The binder covers a mostly helical face of an HPt domain-containing protein from Psychrosphaera. Two helical stretches and an adjoining loop form this surface, which mixes methionines and other nonpolar side chains with several acidic ones. The binder is a nanobody (VHH) of 114 residues.

Target sequence: MKNTFCVDDLIMNFEGLPEVMLIDALESYCSEAQVYITELRSADLETSVRHAHSVKTMSKMVGARFMATICEEFEKTEGSGKVKKEHILAHWPEVKIEIETYVASLKY

Starting nanobody: QVQLVESGGGLVQAGGSLRLSCAASGSIESFWFVGWYRQAPGKQRELVAAISRRGNLGYADSVKGRFTLSRDNAKNTVYLQMNSLKPEDTAVYYCNVISGGSYWGQGTQVTVSS

Folding the sequences together gives this model.
Amino acid sequence: MKNTFCVDDLIMNFEGLPEVMLIDALESYCSEAQVYITELRSADLETSVRHAHSVKTMSKMVGARFMATICEEFEKTEGSGKVKKEHILAHWPEVKIEIETYVASLKY
Amino acid sequence: QVQLVESGGGLVQAGGSLRLSCAASGSIESFWFVGWYRQAPGKQRELVAAISRRGNLGYADSVKGRFTLSRDNAKNTVYLQMNSLKPEDTAVYYCNVISGGSYWGQGTQVTVSS
């Protein structure tokens, strides 16, 4: 199983909050990170690095560890390393689906 | 970047009330969560109260019924009304915003004397 979404990180970062607010956090992540991901497709390098930073930070908060890792590598190398923006773009649908599946499991 | 300015702390006798304010530099409607944590000397920082963007509220068990969190979106300000204060409420109170990251104010001291 891929380490794309770690529920334990989510619970630790939001300990003390009721489940409905954990759902709020996950849905906020999906909607806000999607904006940055959409803009990333056509952004210049400077904007892409700033967007990767934003997605990294949000990903850490909700436990999306692999997304956080690849955004961090892209940010650190400013796209000159092994991680390219296309890796971030390709991974986003996978982490989004995993989170949405988890949210659905909480609502049923 | 989010800047947070807390105010309203002070010294109060047990049974008294204080109202804390946290003014944010950005639109608080866009934040995932806005709320208050507190830290007493030698203790870990703990949640006091938080409100989500959707209006859902969370309170620590120790403050339920005594503290009320509210927000004024037009002023980008969150308030913590603290009633029936006890000596164990003595702590530094921190405003916290979660919006793509976690941002903290510098804190305001609340001291509740017997």

Residues are numbered sequentially along each chain, not by an antibody convention. Nothing here has been measured: the structures and all effects on binding are computed.

At the start, the nanobody's CDR1 rests Trp32 between the target's helical stretches and Phe33 against target Phe14, Leu17, Met21 and Ala25. CDR2 faces target Asp24, Glu27 and Glu32, while CDR3 reaches target Phe14, Met58 and Met61. Each mutant is made from, and compared with, the best design so far, called the working design. All substitutions are in the nanobody.

## Mutant 1

The nanobody with Gly58→Ala + Gly100→His should bind more avidly than the starting design. In CDR2, the new methyl group of Ala58 packs against target Pro18 and Met21, which glycine only grazed. In CDR3, Gly100 made a backbone hydrogen bond with target Met58; His100 instead packs against Met58 and Tyr36 and forms a backbone hydrogen bond with target Thr57. Nanobody Arg45 also gains a salt bridge to target Glu15. Both substitutions plausibly fill space that glycine left empty, although their shares cannot be separated. This becomes the working design.

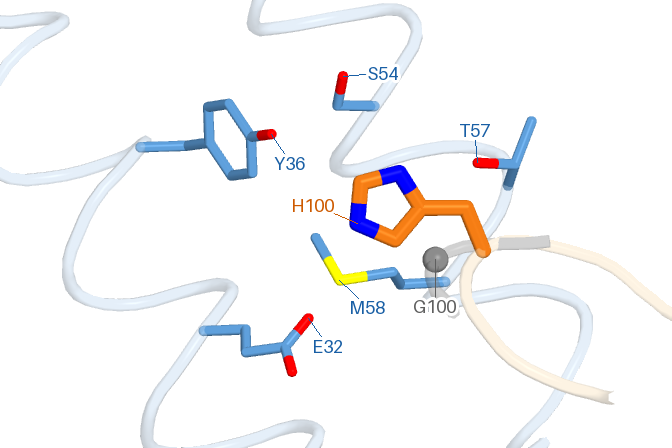
Gly100→His beside target Glu32, Tyr36, Ser54, Thr57 and Met58, with the old side chain gray, the new one orange and target residues blue. Each close-up shows one of several predicted models, with close polar atoms joined by dashes; the text follows the consensus of the predictions, so the two can differ.

## Mutant 2

Predicted binding after Arg53→Ser remains comparable. In CDR2, Arg53 forms a hydrogen bond with target Ser28 and a salt bridge with target Glu32, whereas serine only brushes Ser28. Nanobody Arg54 also loses its salt bridge to target Asp24. These ion pairs may add little because water competes for the charged groups. Arg53 stays.

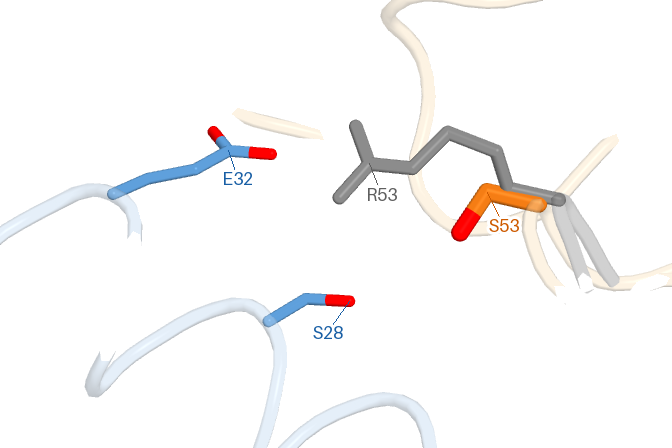
Arg53→Ser with target Ser28 and Glu32.

## Mutant 3

When Trp32→Glu + Arg54→His is applied, the modelled interaction weakens greatly. Trp32 lies against target Phe14, Ala25, Ser28, Tyr29, Glu32, Met58 and Val62 and hydrogen-bonds to that Glu32. Its replacement hydrogen-bonds to Ser28 but gives up the packing and brings negative charge near target Asp24 and Glu32. His54 still contacts Asp24, without arginine's salt bridges to Asp24 and Glu27. Lost packing and charge repulsion are likely causes, though neither substitution is isolated. The pair is discarded.

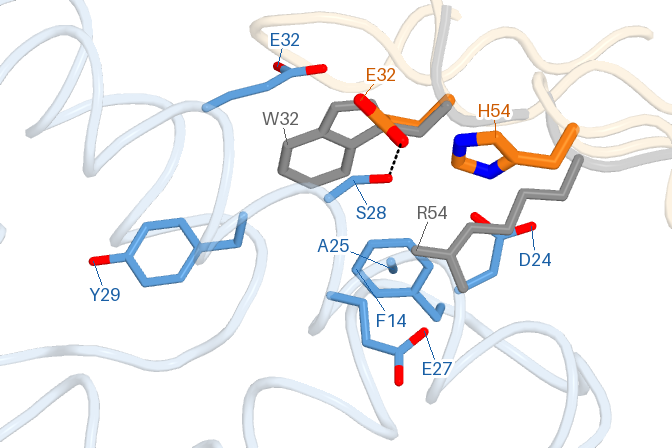
Trp32→Glu + Arg54→His among target Phe14, Asp24, Ala25, Glu27, Ser28, Tyr29 and Glu32.

## Mutant 4

The variant Ala58→Leu + Gly101→Val is predicted to be strongly destabilizing for binding. Leu58 keeps alanine's contact with target Pro18 but loses Met21, as does nanobody Ala50. In CDR3, position 101 only skims target Met61 before and after, yet neighboring Ser102 loses its packing there. Leucine may be too bulky, or valine may restrict a loop that needs glycine's flexibility. Neither is kept.

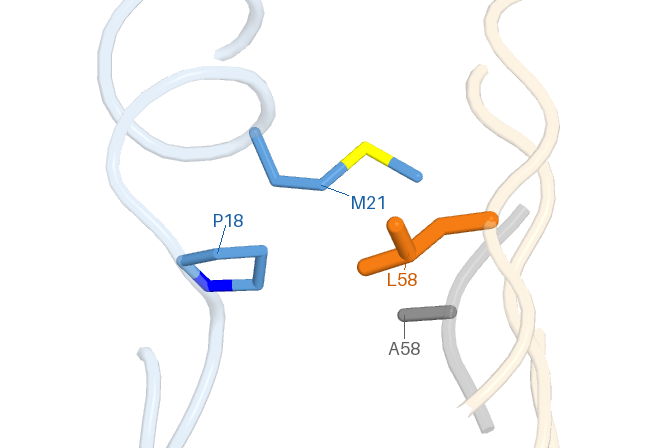
Ala58→Leu beside target Pro18 and Met21.

## Mutant 5

With Trp32→Phe + Ser99→Leu, the modelled association deteriorates. Phe32 packs only against target Met58 and cannot supply tryptophan's hydrogen bond to target Glu32. Position 99 in CDR3 stays at the fringe of target Met61, while nanobody His100 trades packing on target Tyr36 for Thr57. The contacts point to the smaller ring as the likelier cause. The working design stands.

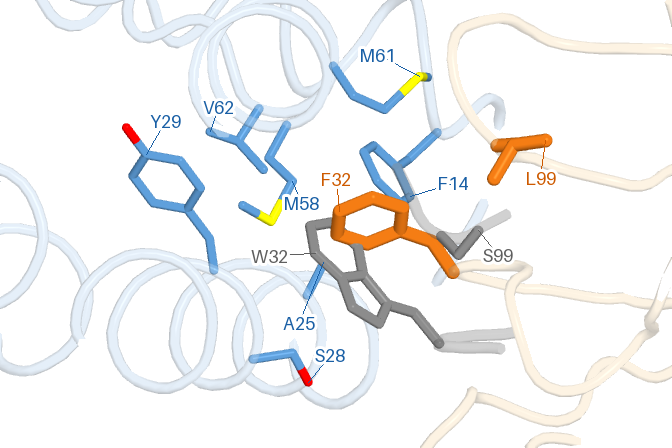
Trp32→Phe + Ser99→Leu with target Phe14, Ala25, Ser28, Tyr29, Met58, Met61 and Val62.

## Mutant 6

The result of Trp32→Tyr + His100→Gln is poorer predicted binding. Tyr32 reaches target Phe14, Ser28 and Met61 but loses Tyr29, Met58 and Val62, among others, and its hydroxyl does not restore the hydrogen bond to target Glu32. Gln100 packs on target Thr57, giving up histidine's contacts with Tyr36 and Met58. Target Met58 thus loses its cover from both positions, which may explain the decline. Both substitutions are dropped.

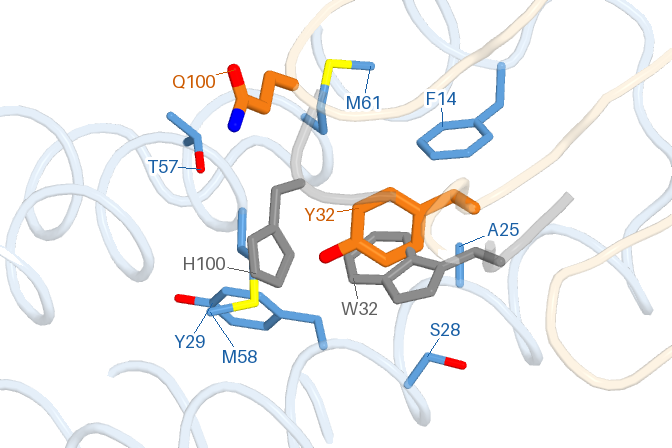
Trp32→Tyr + His100→Gln with target Phe14, Ala25, Ser28, Tyr29, Thr57, Met58 and Met61.

## Mutant 7

The nanobody with Ala50→Arg + Ser99→Val should bind far less avidly than the working design. Ala50, in CDR2, packs against target Met21; arginine lies against target Leu17 instead. Framework Leu47 loses Leu17, and framework Tyr37 loses its hydrogen bond to the backbone of target Glu15. Val99 lacks even serine's faint contact with target Met61. A long, charged side chain probably crowds this nonpolar patch, although valine may contribute. The pair is not retained.

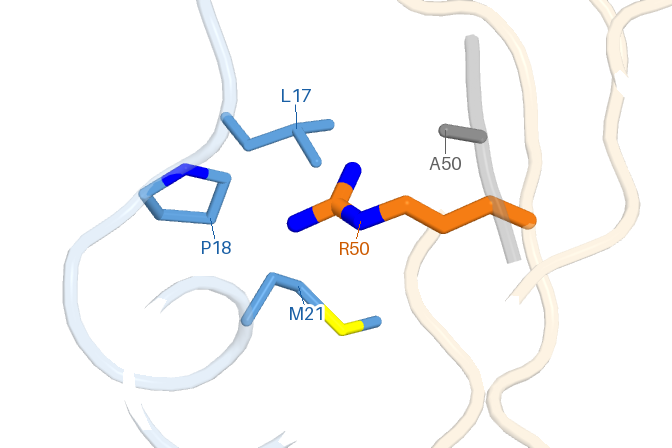
Ala50→Arg near target Leu17, Pro18 and Met21.

## Mutant 8

Computed binding after Phe33→Tyr is about the same. Phe33 packs on target Phe14, Leu17, Met21, Asp24 and Ala25, while tyrosine keeps only Leu17 and Met21. Holding these two nonpolar neighbors may be enough, and the added hydroxyl finds no hydrogen bond to the target. The working design is unchanged.

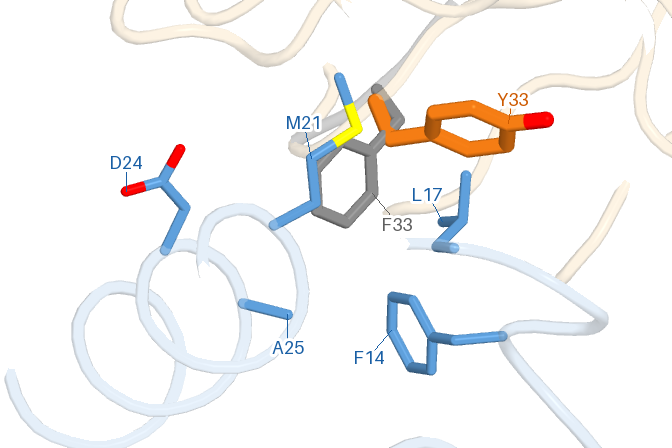
Phe33→Tyr among target Phe14, Leu17, Met21, Asp24 and Ala25.

## Mutant 9

When Ser52→Arg is applied, binding is expected to weaken sharply. Ser52, in CDR2, sits against target Asp24 and hydrogen-bonds to it. The mutant cannot be placed reliably on the target, so its contacts are unknown. Arginine complements aspartate in charge but may be too large for the space serine occupies. Ser52 stays.

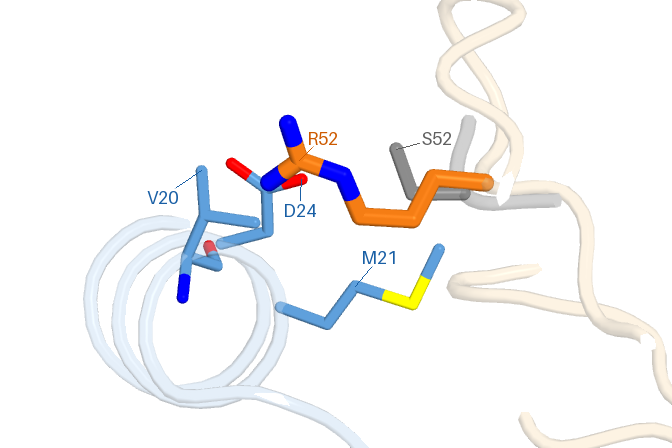
Ser52→Arg, laid onto the earlier design's pose, with target Val20, Met21 and Asp24.

## Mutant 10

The variant Arg54→Leu + Leu57→Ser is predicted to be stabilizing for binding. Leu54 packs against target Asp24 but gives up arginine's salt bridges to Asp24 and Glu27, and nanobody Asn56 gains packing on Asp24. Position 57, also in CDR2, remains only marginally in touch with target Met21. The contacts do not clearly explain the gain or assign it to either substitution, but they show that these salt bridges are dispensable in the model. This becomes the working design.

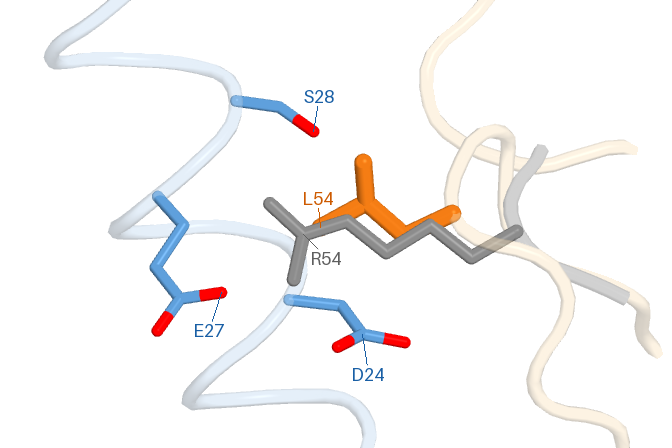
Arg54→Leu beside target Asp24, Glu27 and Ser28.

## Mutant 11

With Phe33→Ile, the modelled association improves. Isoleucine retains target Phe14, Leu17 and Met21 while releasing Asp24 and Ala25. Nanobody Ser102 regains packing on target Met61, and His100 loses its backbone hydrogen bond to target Thr57. Since this substitution stands alone, the gain belongs to it. A compact, branched side chain may fit the nonpolar cluster better than a flat ring. Ile33 joins the working design.

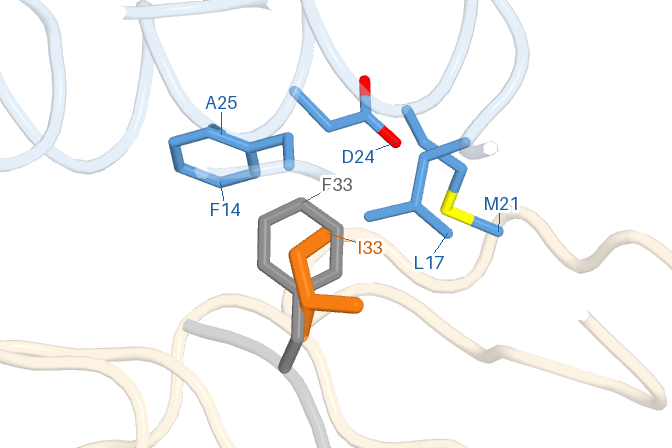
Phe33→Ile among target Phe14, Leu17, Met21, Asp24 and Ala25.

## Mutant 12

Ser99→Gly + Gly101→Asp leaves predicted binding essentially unaffected. Both CDR3 positions only graze target Met61 before and after, which probably explains why even a new charge is tolerated. Nearby His100 gains packing on target Glu32 without evident benefit. Glycine is therefore not indispensable at position 101, at least in this pairing. Neither substitution is adopted.

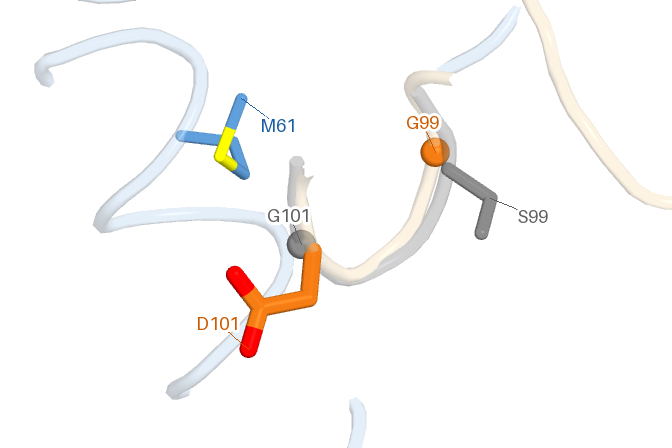
Ser99→Gly + Gly101→Asp near target Met61.

## Mutant 13

The nanobody with Ser57→Arg + Ile98→Leu should bind about as avidly as the working design. Arg57, like serine, has little contact with target Met21. In CDR3, Ile98 bridges target Phe14 and Met61, whereas leucine keeps only Phe14; nanobody Ser102 also leaves Met61. Preserving nonpolar contact with Phe14 may be sufficient here. The working design stands.

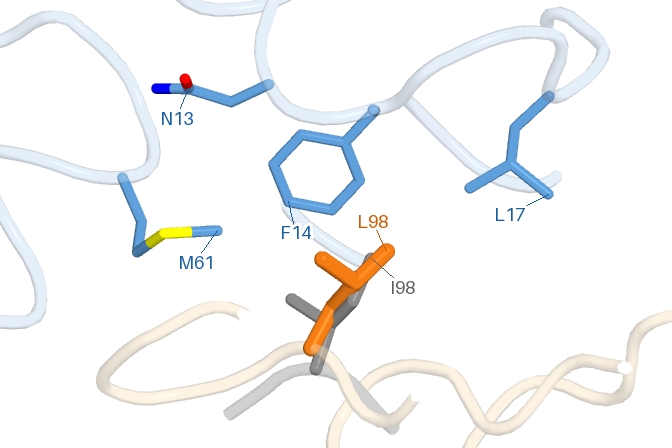
Ile98→Leu with target Asn13, Phe14, Leu17 and Met61.

## Mutant 14

Computed binding after Ile51→Ser + Leu54→Met remains comparable. Position 51 in CDR2 makes only glancing contact with target Met21 in either form. Met54 packs on target Asp24 and Glu27, just as Leu54 does in the working design, suggesting that either uncharged side chain can lie along these acidic residues. Ile51 and Leu54 stay.

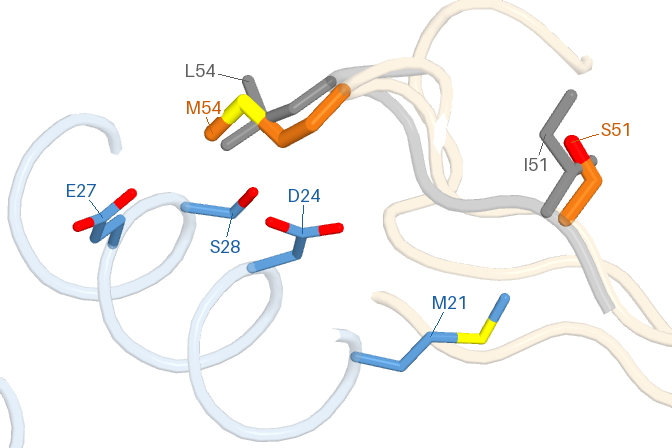
Ile51→Ser + Leu54→Met with target Met21, Asp24, Glu27 and Ser28.

## Mutant 15

When Ser52→Arg is applied to the present working design, the predicted interaction weakens greatly. This time arginine can be placed, and it replaces serine's hydrogen bond to target Asp24 with a salt bridge. However, nanobody Leu54 loses its packing on Asp24, and Asn56 loses both its hydrogen bond to Asp24 and its contact with target Val20. As suspected for mutant 9, the long side chain seems to disrupt the close fit of CDR2, at a cost the ion pair cannot repay. Ser52 is retained.

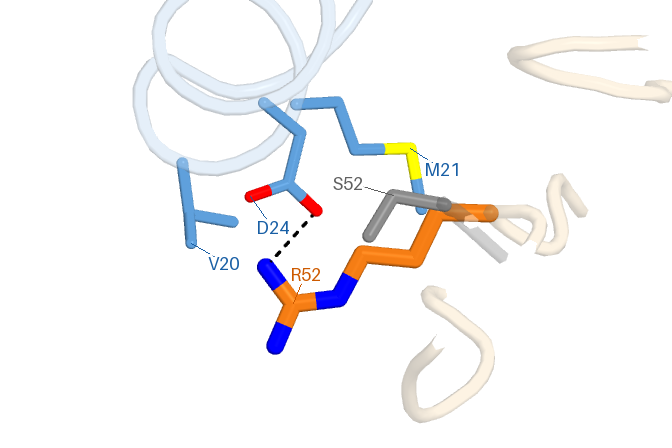
Ser52→Arg with target Val20, Met21 and Asp24.

## Mutant 16

The variant Trp32→Phe + Ser57→Met is predicted to be destabilizing for binding. Phe32 packs on target Ser28, Tyr29, Glu32 and Met58, but loses tryptophan's reach to Phe14, Met61 and Val62 and its hydrogen bond to Glu32. Position 57 remains peripheral to target Met21. As in mutant 5, the smaller ring is the probable cause. The pair is discarded.

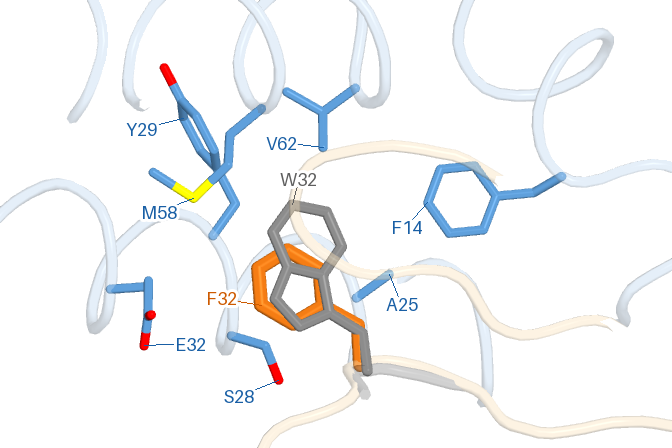
Trp32→Phe among target Phe14, Ala25, Ser28, Tyr29, Glu32, Met58 and Val62.

## What the target asks of a binder

The best design overall is mutant 11, which carries Phe33→Ile + Arg54→Leu + Leu57→Ser + Gly58→Ala + Gly100→His. Its interface is modelled with confidence, and its predicted binding is far better than that of the starting nanobody.

Final sequence: QVQLVESGGGLVQAGGSLRLSCAASGSIESFWIVGWYRQAPGKQRELVAAISRLGNSAYADSVKGRFTLSRDNAKNTVYLQMNSLKPEDTAVYYCNVISHGSYWGQGTQVTVSS

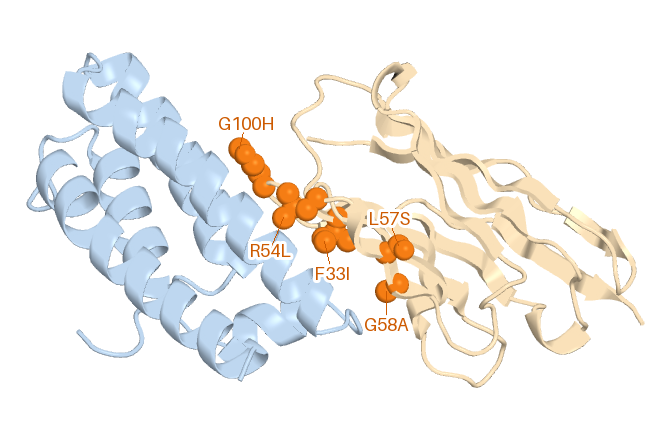
The final complex, with the target pale blue, the nanobody pale orange and side chains that differ from the start as orange spheres.

The predictions favor tryptophan at nanobody position 32, spanning target Phe14, Tyr29, Met58, Met61 and Val62 and hydrogen-bonding to target Glu32. Every mutant replacing it fares worse, though each carries a second substitution. Position 33 does best with compact isoleucine against target Phe14, Leu17 and Met21, and position 98 accepts isoleucine or leucine against Phe14. His100 covers target Met58 and, in the final model, hydrogen-bonds to target Glu32. Framework Tyr37, Arg45 and Leu47 hold the target's loop at Glu15 and Leu17, but are not varied.

Around target Asp24, the predictions favor small polar partners, nanobody Ser52 and Asn56, with leucine or methionine at position 54. Alanine suits nanobody positions 50 and 58, near target Met21 and Pro18, while peripheral positions 51 and 57 appear permissive.

The changes to avoid are arginine at nanobody position 52 and, on the evidence of paired substitutions, a smaller ring or negative charge at 32 and bulky side chains at 50 or 58. Despite the acidic residues on this surface, the predictions favor close fit over additional salt bridges.